Nanobody mutants against a ribonuclease P protein

The target was the ribonuclease P protein component from Candidatus Woesebacteria.

Target sequence: MLSKENRLSAKDNFDRIKKEGKTFQAESFSAVLYKREDDQPIRIGIIISNKISKSAVARNRIKRILKEILLPNIALLKKGYSLIFLVKRKVILKTKEDLRLDMTILLEKMELKNEKNN

Starting nanobody, numbered sequentially rather than by an antibody scheme: QVQLVESGGGLVQAGGSLRLSCAASESLSSFYAMGWFRQAPGPEREFVATIITSVAYTYYRNSVKGRFTISRDNAKNTVYLQMNNMKPEDTAVYYCAAGNGLLLRGAGFFKYWGQGTQVTVSS

Predicted starting complex, target first:
Amino acid sequence: MLSKENRLSAKDNFDRIKKEGKTFQAESFSAVLYKREDDQPIRIGIIISNKISKSAVARNRIKRILKEILLPNIALLKKGYSLIFLVKRKVILKTKEDLRLDMTILLEKMELKNEKNN
Amino acid sequence: QVQLVESGGGLVQAGGSLRLSCAASESLSSFYAMGWFRQAPGPEREFVATIITSVAYTYYRNSVKGRFTISRDNAKNTVYLQMNNMKPEDTAVYYCAAGNGLLLRGAGFFKYWGQGTQVTVSS
Repeated sequence: MLSKENRLSAKDNFDRIKKEGKTFQAESFSAVLYKREDDQPIRIGIIISNKISKSAVARNRIKRILKEILLPNIALLKKGYSLIFLVKRKVILKTKEDLRLDMTILLEKMELKNEKNN
Repeated sequence: QVQLVESGGGLVQAGGSLRLSCAASESLSSFYAMGWFRQAPGPEREFVATIITSVAYTYYRNSVKGRFTISRDNAKNTVYLQMNNMKPEDTAVYYCAAGNGLLLRGAGFFKYWGQGTQVTVSS
């Protein structure tokens, strides 16, 4: 489970994030990255449409897998961002290992590693 | 306890080649990623090249792209760095790293480190 400070919540303006954020693409999901005006920890949300799967159990399992992949890394990601993952239909065909690779590829495109040099 | 042992460092003339090896005390599948960082005089270890162990997906520092190649041999629990067309700016202590962090270019995502091997490129 992501800690409360790392979760997007009702007080976050999801529509603004989607409208004003930058979109990045990977095979299993896309992500919208929004730069906030503060320096608080990264906040993350995961959206899975009913169009991907009508089963709430299946959708919750996918969310759990993605959170498990992110959890060990969350403290190492840059502060001051809000990040929404939008899950694609291809997620159904992927193993956890495949999803971890797609997550690596996506996050590397965003350059969300700590701010120490390259 | 995890051990990483580098070998293959040394002195080489500019334009020459060296191949570094990193032998792991465990199966490479114990780690999500392995790679090479280097430290010249200065405060920080610089990303050179990393590989995801299960699928051979690689990342390279821009200044070494096309000159350096990272590879692995799962049967030997070993990762290699082939360094071609070497330049004096490649002079550094090279460290093997391994870890389960999701990102491949930040040293903070790697938990285990070798002792380092000196590489010196003479002009």

All structures and effects on binding described here come from computation, not experiment.

1. The first mutant made L103F and G108E in CDR3 of the starting nanobody, the initial reference. L103 had rested against target L107, E108 and K113, while G108 grazed target L76. The pair was predicted to impair binding. F103 exchanged target E108 for L76 and L77, and binder Y59 and R105 lost, respectively, their packing and backbone hydrogen bond with target E108. That looser hold may have outweighed the new hydrophobic contact.

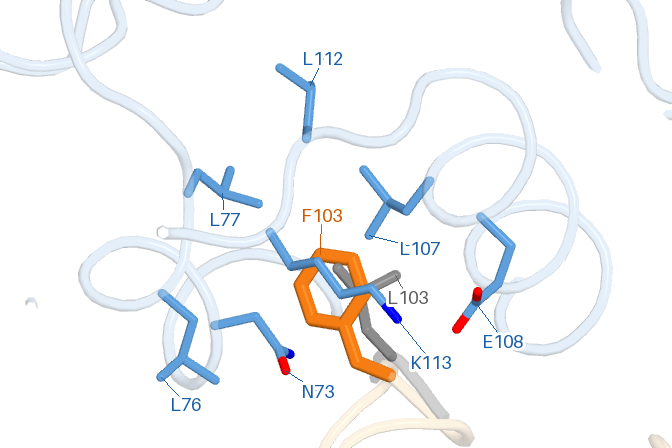
L103F, with the old side chain gray, the new one orange, and target residues including L76, L77 and L107 blue. These views use one predicted model apiece and draw its polar contacts as dashes; the text goes by what most predictions agree on, which may be fewer bonds.

2. Next came Y32T in CDR1, Y59K in CDR2, and L102Q and L104H in CDR3. Y32 had hydrogen-bonded to target T104 and the R100 backbone, Y59 touched target E108, and L104 lay on target T104. L102 sat among target I69, N73, R100, M103 and L107. The calculation strongly disfavored this mutant. It gave no reliable pose, plausibly because so much nonpolar packing surface had turned polar.

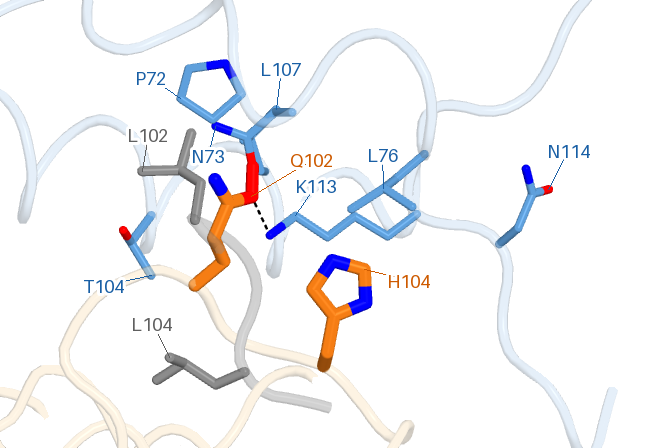
L102Q and L104H near target N73, T104 and L107.

3. S54T in CDR2 was combined with R105K and F109Y in CDR3. S54 had hydrogen-bonded to target E97, R105 formed a salt bridge and a backbone hydrogen bond with target E108, and F109 leaned on target N73, L76 and K113. The mutant was expected to be a weaker binder. K105 kept the salt bridge, but T54 let go of target E97 and Y109 of target N73. Backbone hydrogen bonds involving binder positions 32, 102 and 105 also disappeared, suggesting a less snug fit overall.

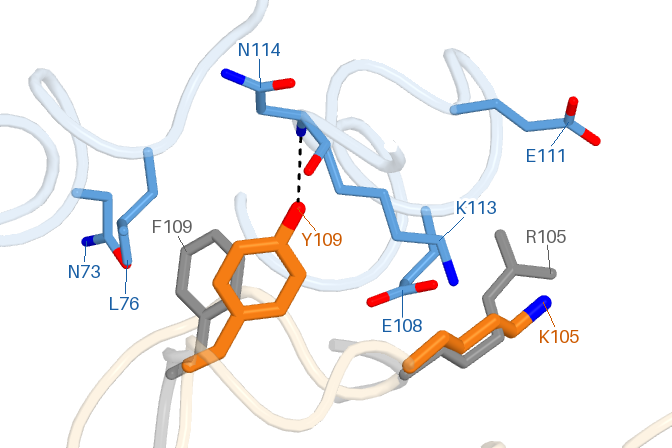
R105K and F109Y beside target L76, E108 and K113.

4. R105K and F109Y were then tried alone, again replacing the partners of target E108 and of target N73, L76 and K113. This mutant came out far behind the reference in the prediction. With no dependable pose, contacts could not explain why it fared worse than the version including S54T.

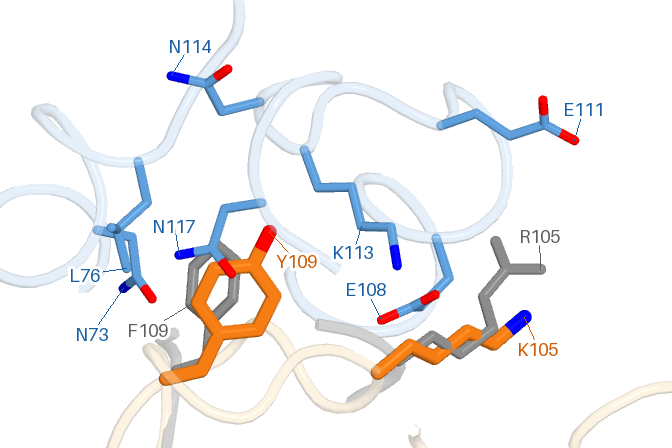
R105K and F109Y with target N73, L76, E108 and K113.

5. G101L was paired with L103F in CDR3. G101 had only brushed target N73, and L103 touched target L107, E108 and K113. The pair was predicted to improve binding and became the reference. Binder L101 covered target P72 and L76, while F103 met target L76, L77, L107 and K113. Together they probably buried the hydrophobic patch around target L76 well enough to offset losses such as the hydrogen bond from the binder's L104 backbone to target E108.

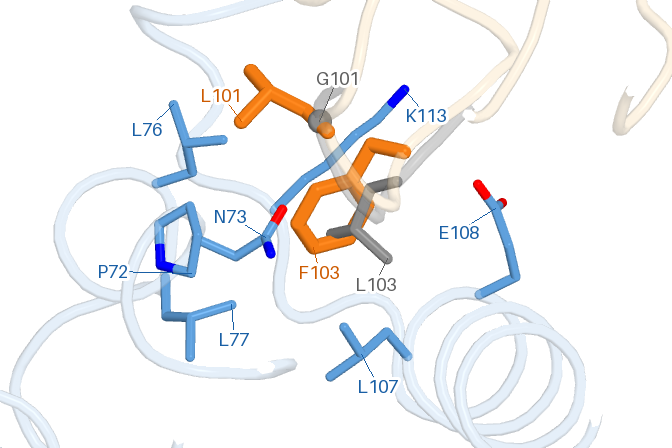
G101L and L103F near target P72, L76, L77 and L107.

6. On that background came Y59I, N100Y, L101W and R105H. Y59 had touched target T104, N100 grazed target R100, binder L101 covered target P72 and L76, and R105 paired with target E108. Binding was predicted to be much weaker. W101 touched target L76 and hydrogen-bonded to the P72 backbone, but I59 and Y100 found no steady partner. The salt bridge vanished, and L102 lost target I69 and its backbone bond to target T104, all plausible contributors.

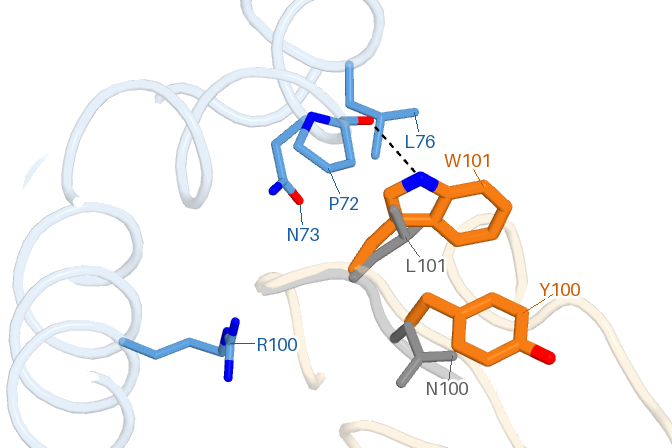
L101W and N100Y beside target P72, N73, L76 and R100.

7. This mutant carried S54W, L101M and G106A. S54 had lain against target E97 and binder L101 against target P72 and L76, while G106 in CDR3 had no lasting contact. The changes were predicted to impair binding severely, and no trustworthy pose emerged. Tryptophan may have been too bulky, or the loop may have needed glycine's flexibility, but the effects could not be separated.

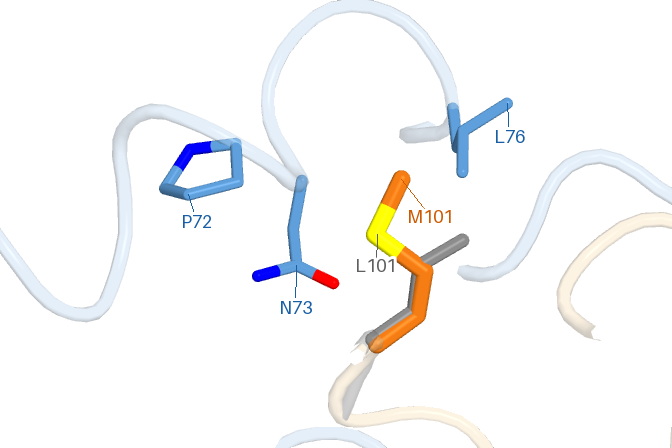
L101M with target P72, N73 and L76.

8. L102V, L104A and R105Y altered the middle of CDR3. L102 had nestled among target I69, N73, M103 and L107, L104 lay on target T104, and R105 bridged to target E108. The mutant was expected to be a far weaker binder. It could not be placed with confidence, perhaps because shortening both leucines and removing the charge sacrificed packing and electrostatic attraction together.

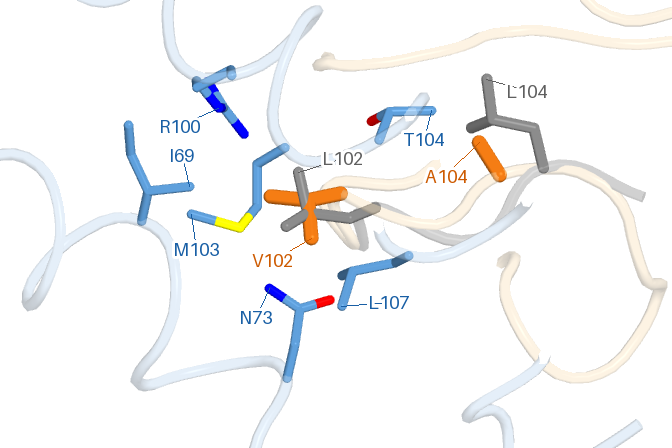
L102V and L104A laid onto the reference pose, near target I69, M103, T104 and L107.

9. Y57F in CDR2 accompanied L101V and L102A. Y57 had rested on target L101 and I105, the binder's own L101 on target P72 and L76, and L102 in the site lined by target I69, M103 and L107. The calculation heavily disfavored the combination and settled on no clear pose. Alanine probably could not fill the leucine's place, although all three side chains had been trimmed.

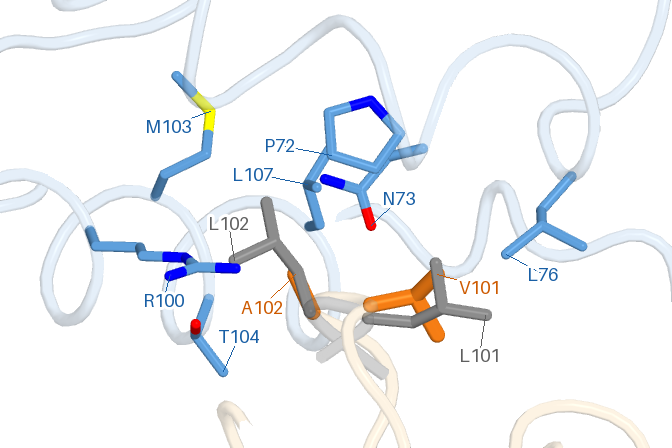
L102A and L101V near target P72, L76, M103 and L107.

10. Y59H, L102R and R105I replaced the residues touching, respectively, target T104, the site around target M103, and target E108. This mutant came out far behind in the prediction. No convincing pose was found, as might follow from putting a charge into a largely nonpolar site while removing one from a salt bridge.

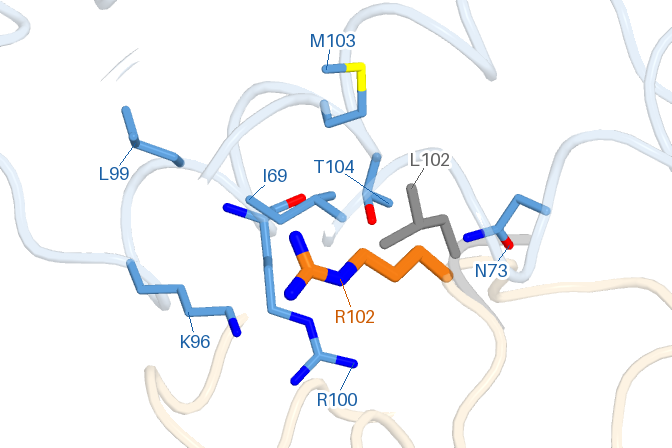
L102R laid onto the reference pose, among target I69, N73, R100 and M103.

11. Y59R, L102N and L104T followed. Y59 and L104 had both touched target T104, and L102 reached target I69, M103 and L107. The mutant was predicted to bind much more weakly. N102 hydrogen-bonded to target N73, T104 and the R100 backbone, binder T104 bonded to target E108, and R59 took over the salt bridge from R105. These polar contacts, which compete with water, apparently could not repay the lost hydrophobic burial.

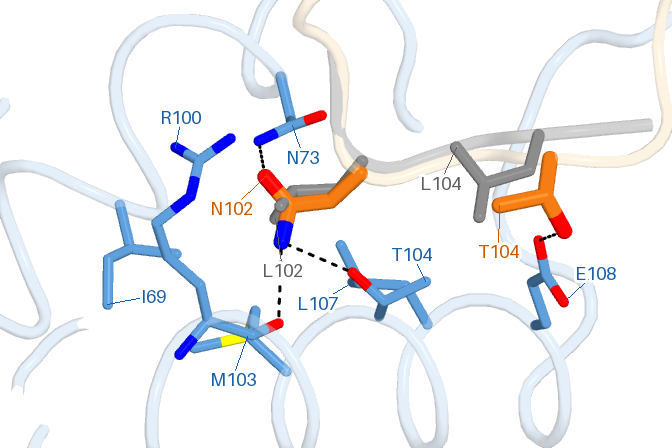
L102N and L104T with target N73, R100, T104 and E108.

12. The next changes were Y57W, R105K, G108L and F109Y. Y57 had contacted target L101 and I105, R105 target E108, and F109 target L76 and K113, while G108 skimmed target N118. Predicted binding was essentially unchanged, and the reference stayed. W57, K105 and Y109 kept those partners, Y109 added a hydrogen bond to the target's N114 backbone, and L108 made no steady contact. Preserving the rings and the charge seemed sufficient in this background.

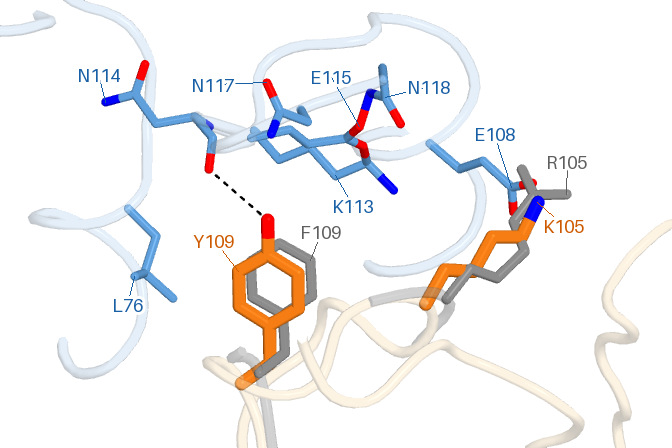
F109Y and R105K beside target L76, E108, K113 and N114.

13. A56G in CDR2 came with A107S and G108E in CDR3. Neither alanine had a persistent contact, and G108 only skimmed target N118. The calculation favored this mutant, which became the reference. G56 and S107 stayed free of the target, binder E108 merely brushed target K116, and L102 regained target R100. These contacts explain little; loop shape or attraction to nearby target lysines may have mattered.

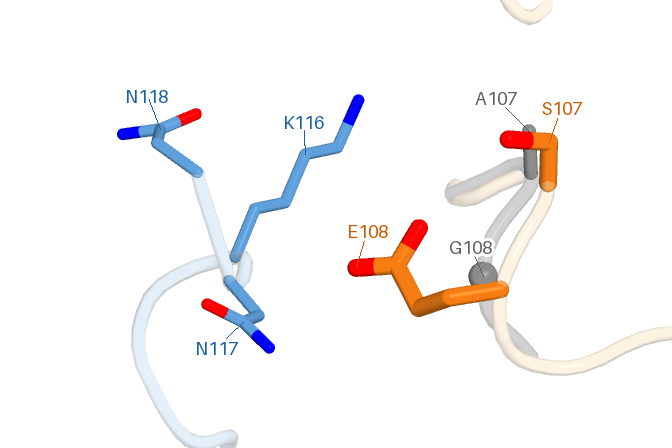
G108E and A107S near target K116, N117 and N118.

14. I52V in CDR2 joined L101Y, F109I and F110Y in CDR3. I52 had grazed target L101, binder L101 covered target P72 and L76, F109 touched target L76 and K113, and F110 had no stable partner. The mutant was predicted to bind more tightly and was carried forward as the reference. Y101 kept the leucine's contacts, while I109 retained only target K113. Binder Y59 left target T104, but S54 hydrogen-bonded to target E97, V55 settled against that glutamate, and F103 reached target L112. The benefit may therefore have been spread across the interface.

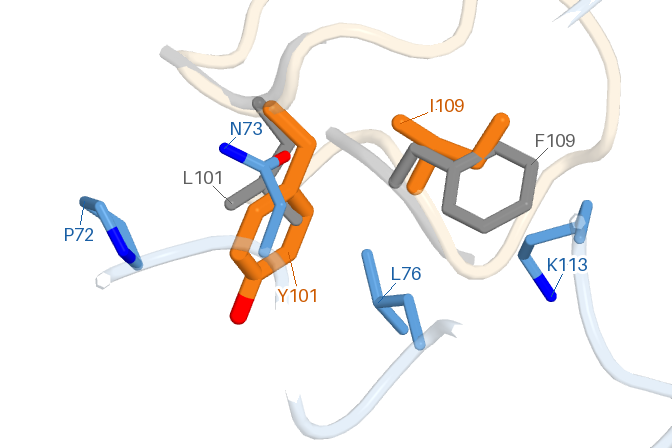
L101Y and F109I with target P72, N73, L76 and K113.

15. Y101L, F103L and S107A restored earlier residues. Y101 had covered target P72 and L76, F103 spanned target L76, L77, L107, L112 and K113, and S107 had no steady contact. The mutant came out far behind in the prediction. Binder L101 added target N73, but L103 fell short of target L77 and L112, and V55 lost target E97. The aromatic pair probably covered this hydrophobic surface more fully.

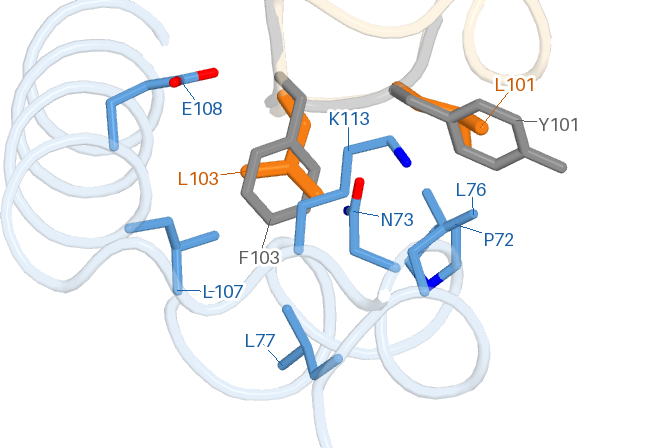
F103L and Y101L near target P72, L76, L77 and L107.

16. Y32R, Y57L and F103L changed a residue in each CDR. Y32 had held target R100 and T104, Y57 target L101 and I105, and F103 the leucine cluster around target L77. The calculation strongly disfavored them. R32 formed a salt bridge with target E97, but the pose shifted and binder S54 and V55 lost that glutamate. L57 gave up target L101 and L103 target L112, suggesting that the rings had jointly helped to seat the nanobody.

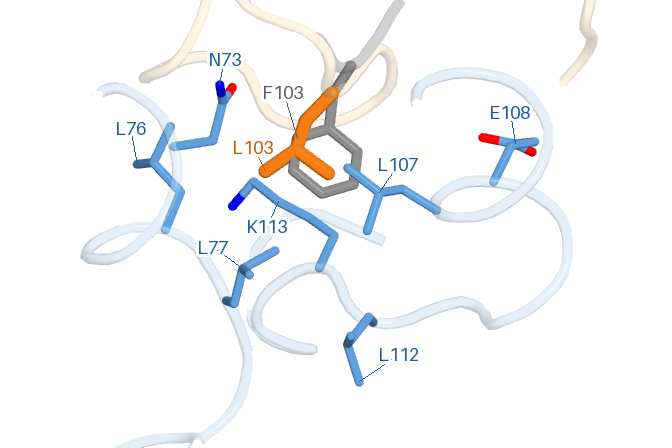
F103L among target L76, L77, L107, L112 and K113.

17. F103L, R105K, E108G and I109F were made together. F103 had covered the leucine cluster, R105 bridged to target E108, and I109 touched target K113, with which the binder's own E108 by now formed a salt bridge. The mutant was expected to be a weaker binder. F109 regained target L76, but L103 kept only target L107 and K113, and both salt bridges disappeared. Lost packing and lost charge pairing probably both contributed.

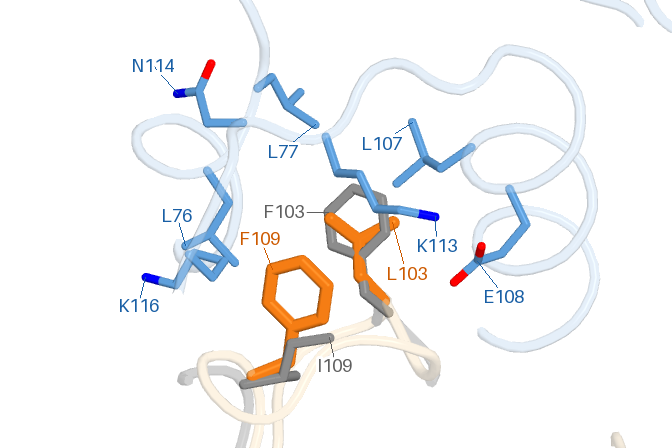
F103L and I109F beside target L76, L77, L107 and K113.

The best design was mutant 14, predicted to bind far more tightly than the starting nanobody. It carried I52V, A56G, G101Y, L103F, A107S, G108E, F109I and F110Y.

Final sequence: QVQLVESGGGLVQAGGSLRLSCAASESLSSFYAMGWFRQAPGPEREFVATIVTSVGYTYYRNSVKGRFTISRDNAKNTVYLQMNNMKPEDTAVYYCAAGNYLFLRGSEIYKYWGQGTQVTVSS

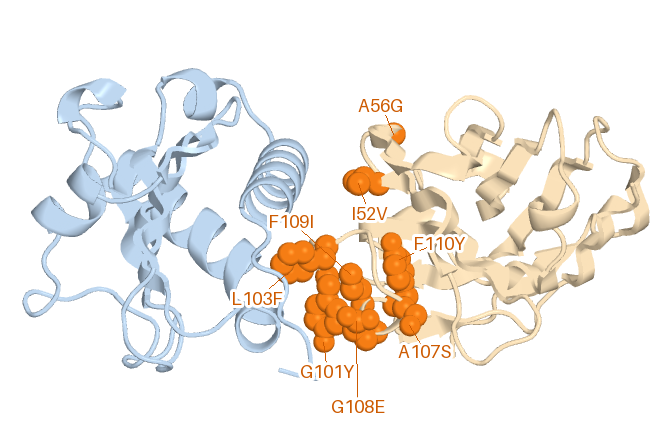
The final complex, with the target pale blue, the binder pale orange, and side chains that differ from the start as orange spheres.

Overall, the predictions favored a hydrophobic CDR3 segment laid against the target's helices. Binder L102 filled the site at target I69, M103 and L107, its backbone hydrogen-bonded to target N73 and T104. Beside it, Y101 covered target P72 and L76, F103 covered the leucine cluster, and L104 lay on target T104. Complementary charges bordered this core, with binder R105 facing target E108 and binder E108 facing target K113. In the other loops, the favored design kept Y32 on target R100 and T104, a small polar S54 at target E97, and an aromatic residue at 57 on target L101 and I105.

The predictions argued against making binder position 102 smaller, polar or charged, dropping the positive charge at 105, or trading the established rings at 32, 57, 101 and 103 for nonaromatic side chains. These preferences were inferred from combined changes, and context mattered: L103F and G108E came out behind as a pair in the starting nanobody, yet both belonged to the best design.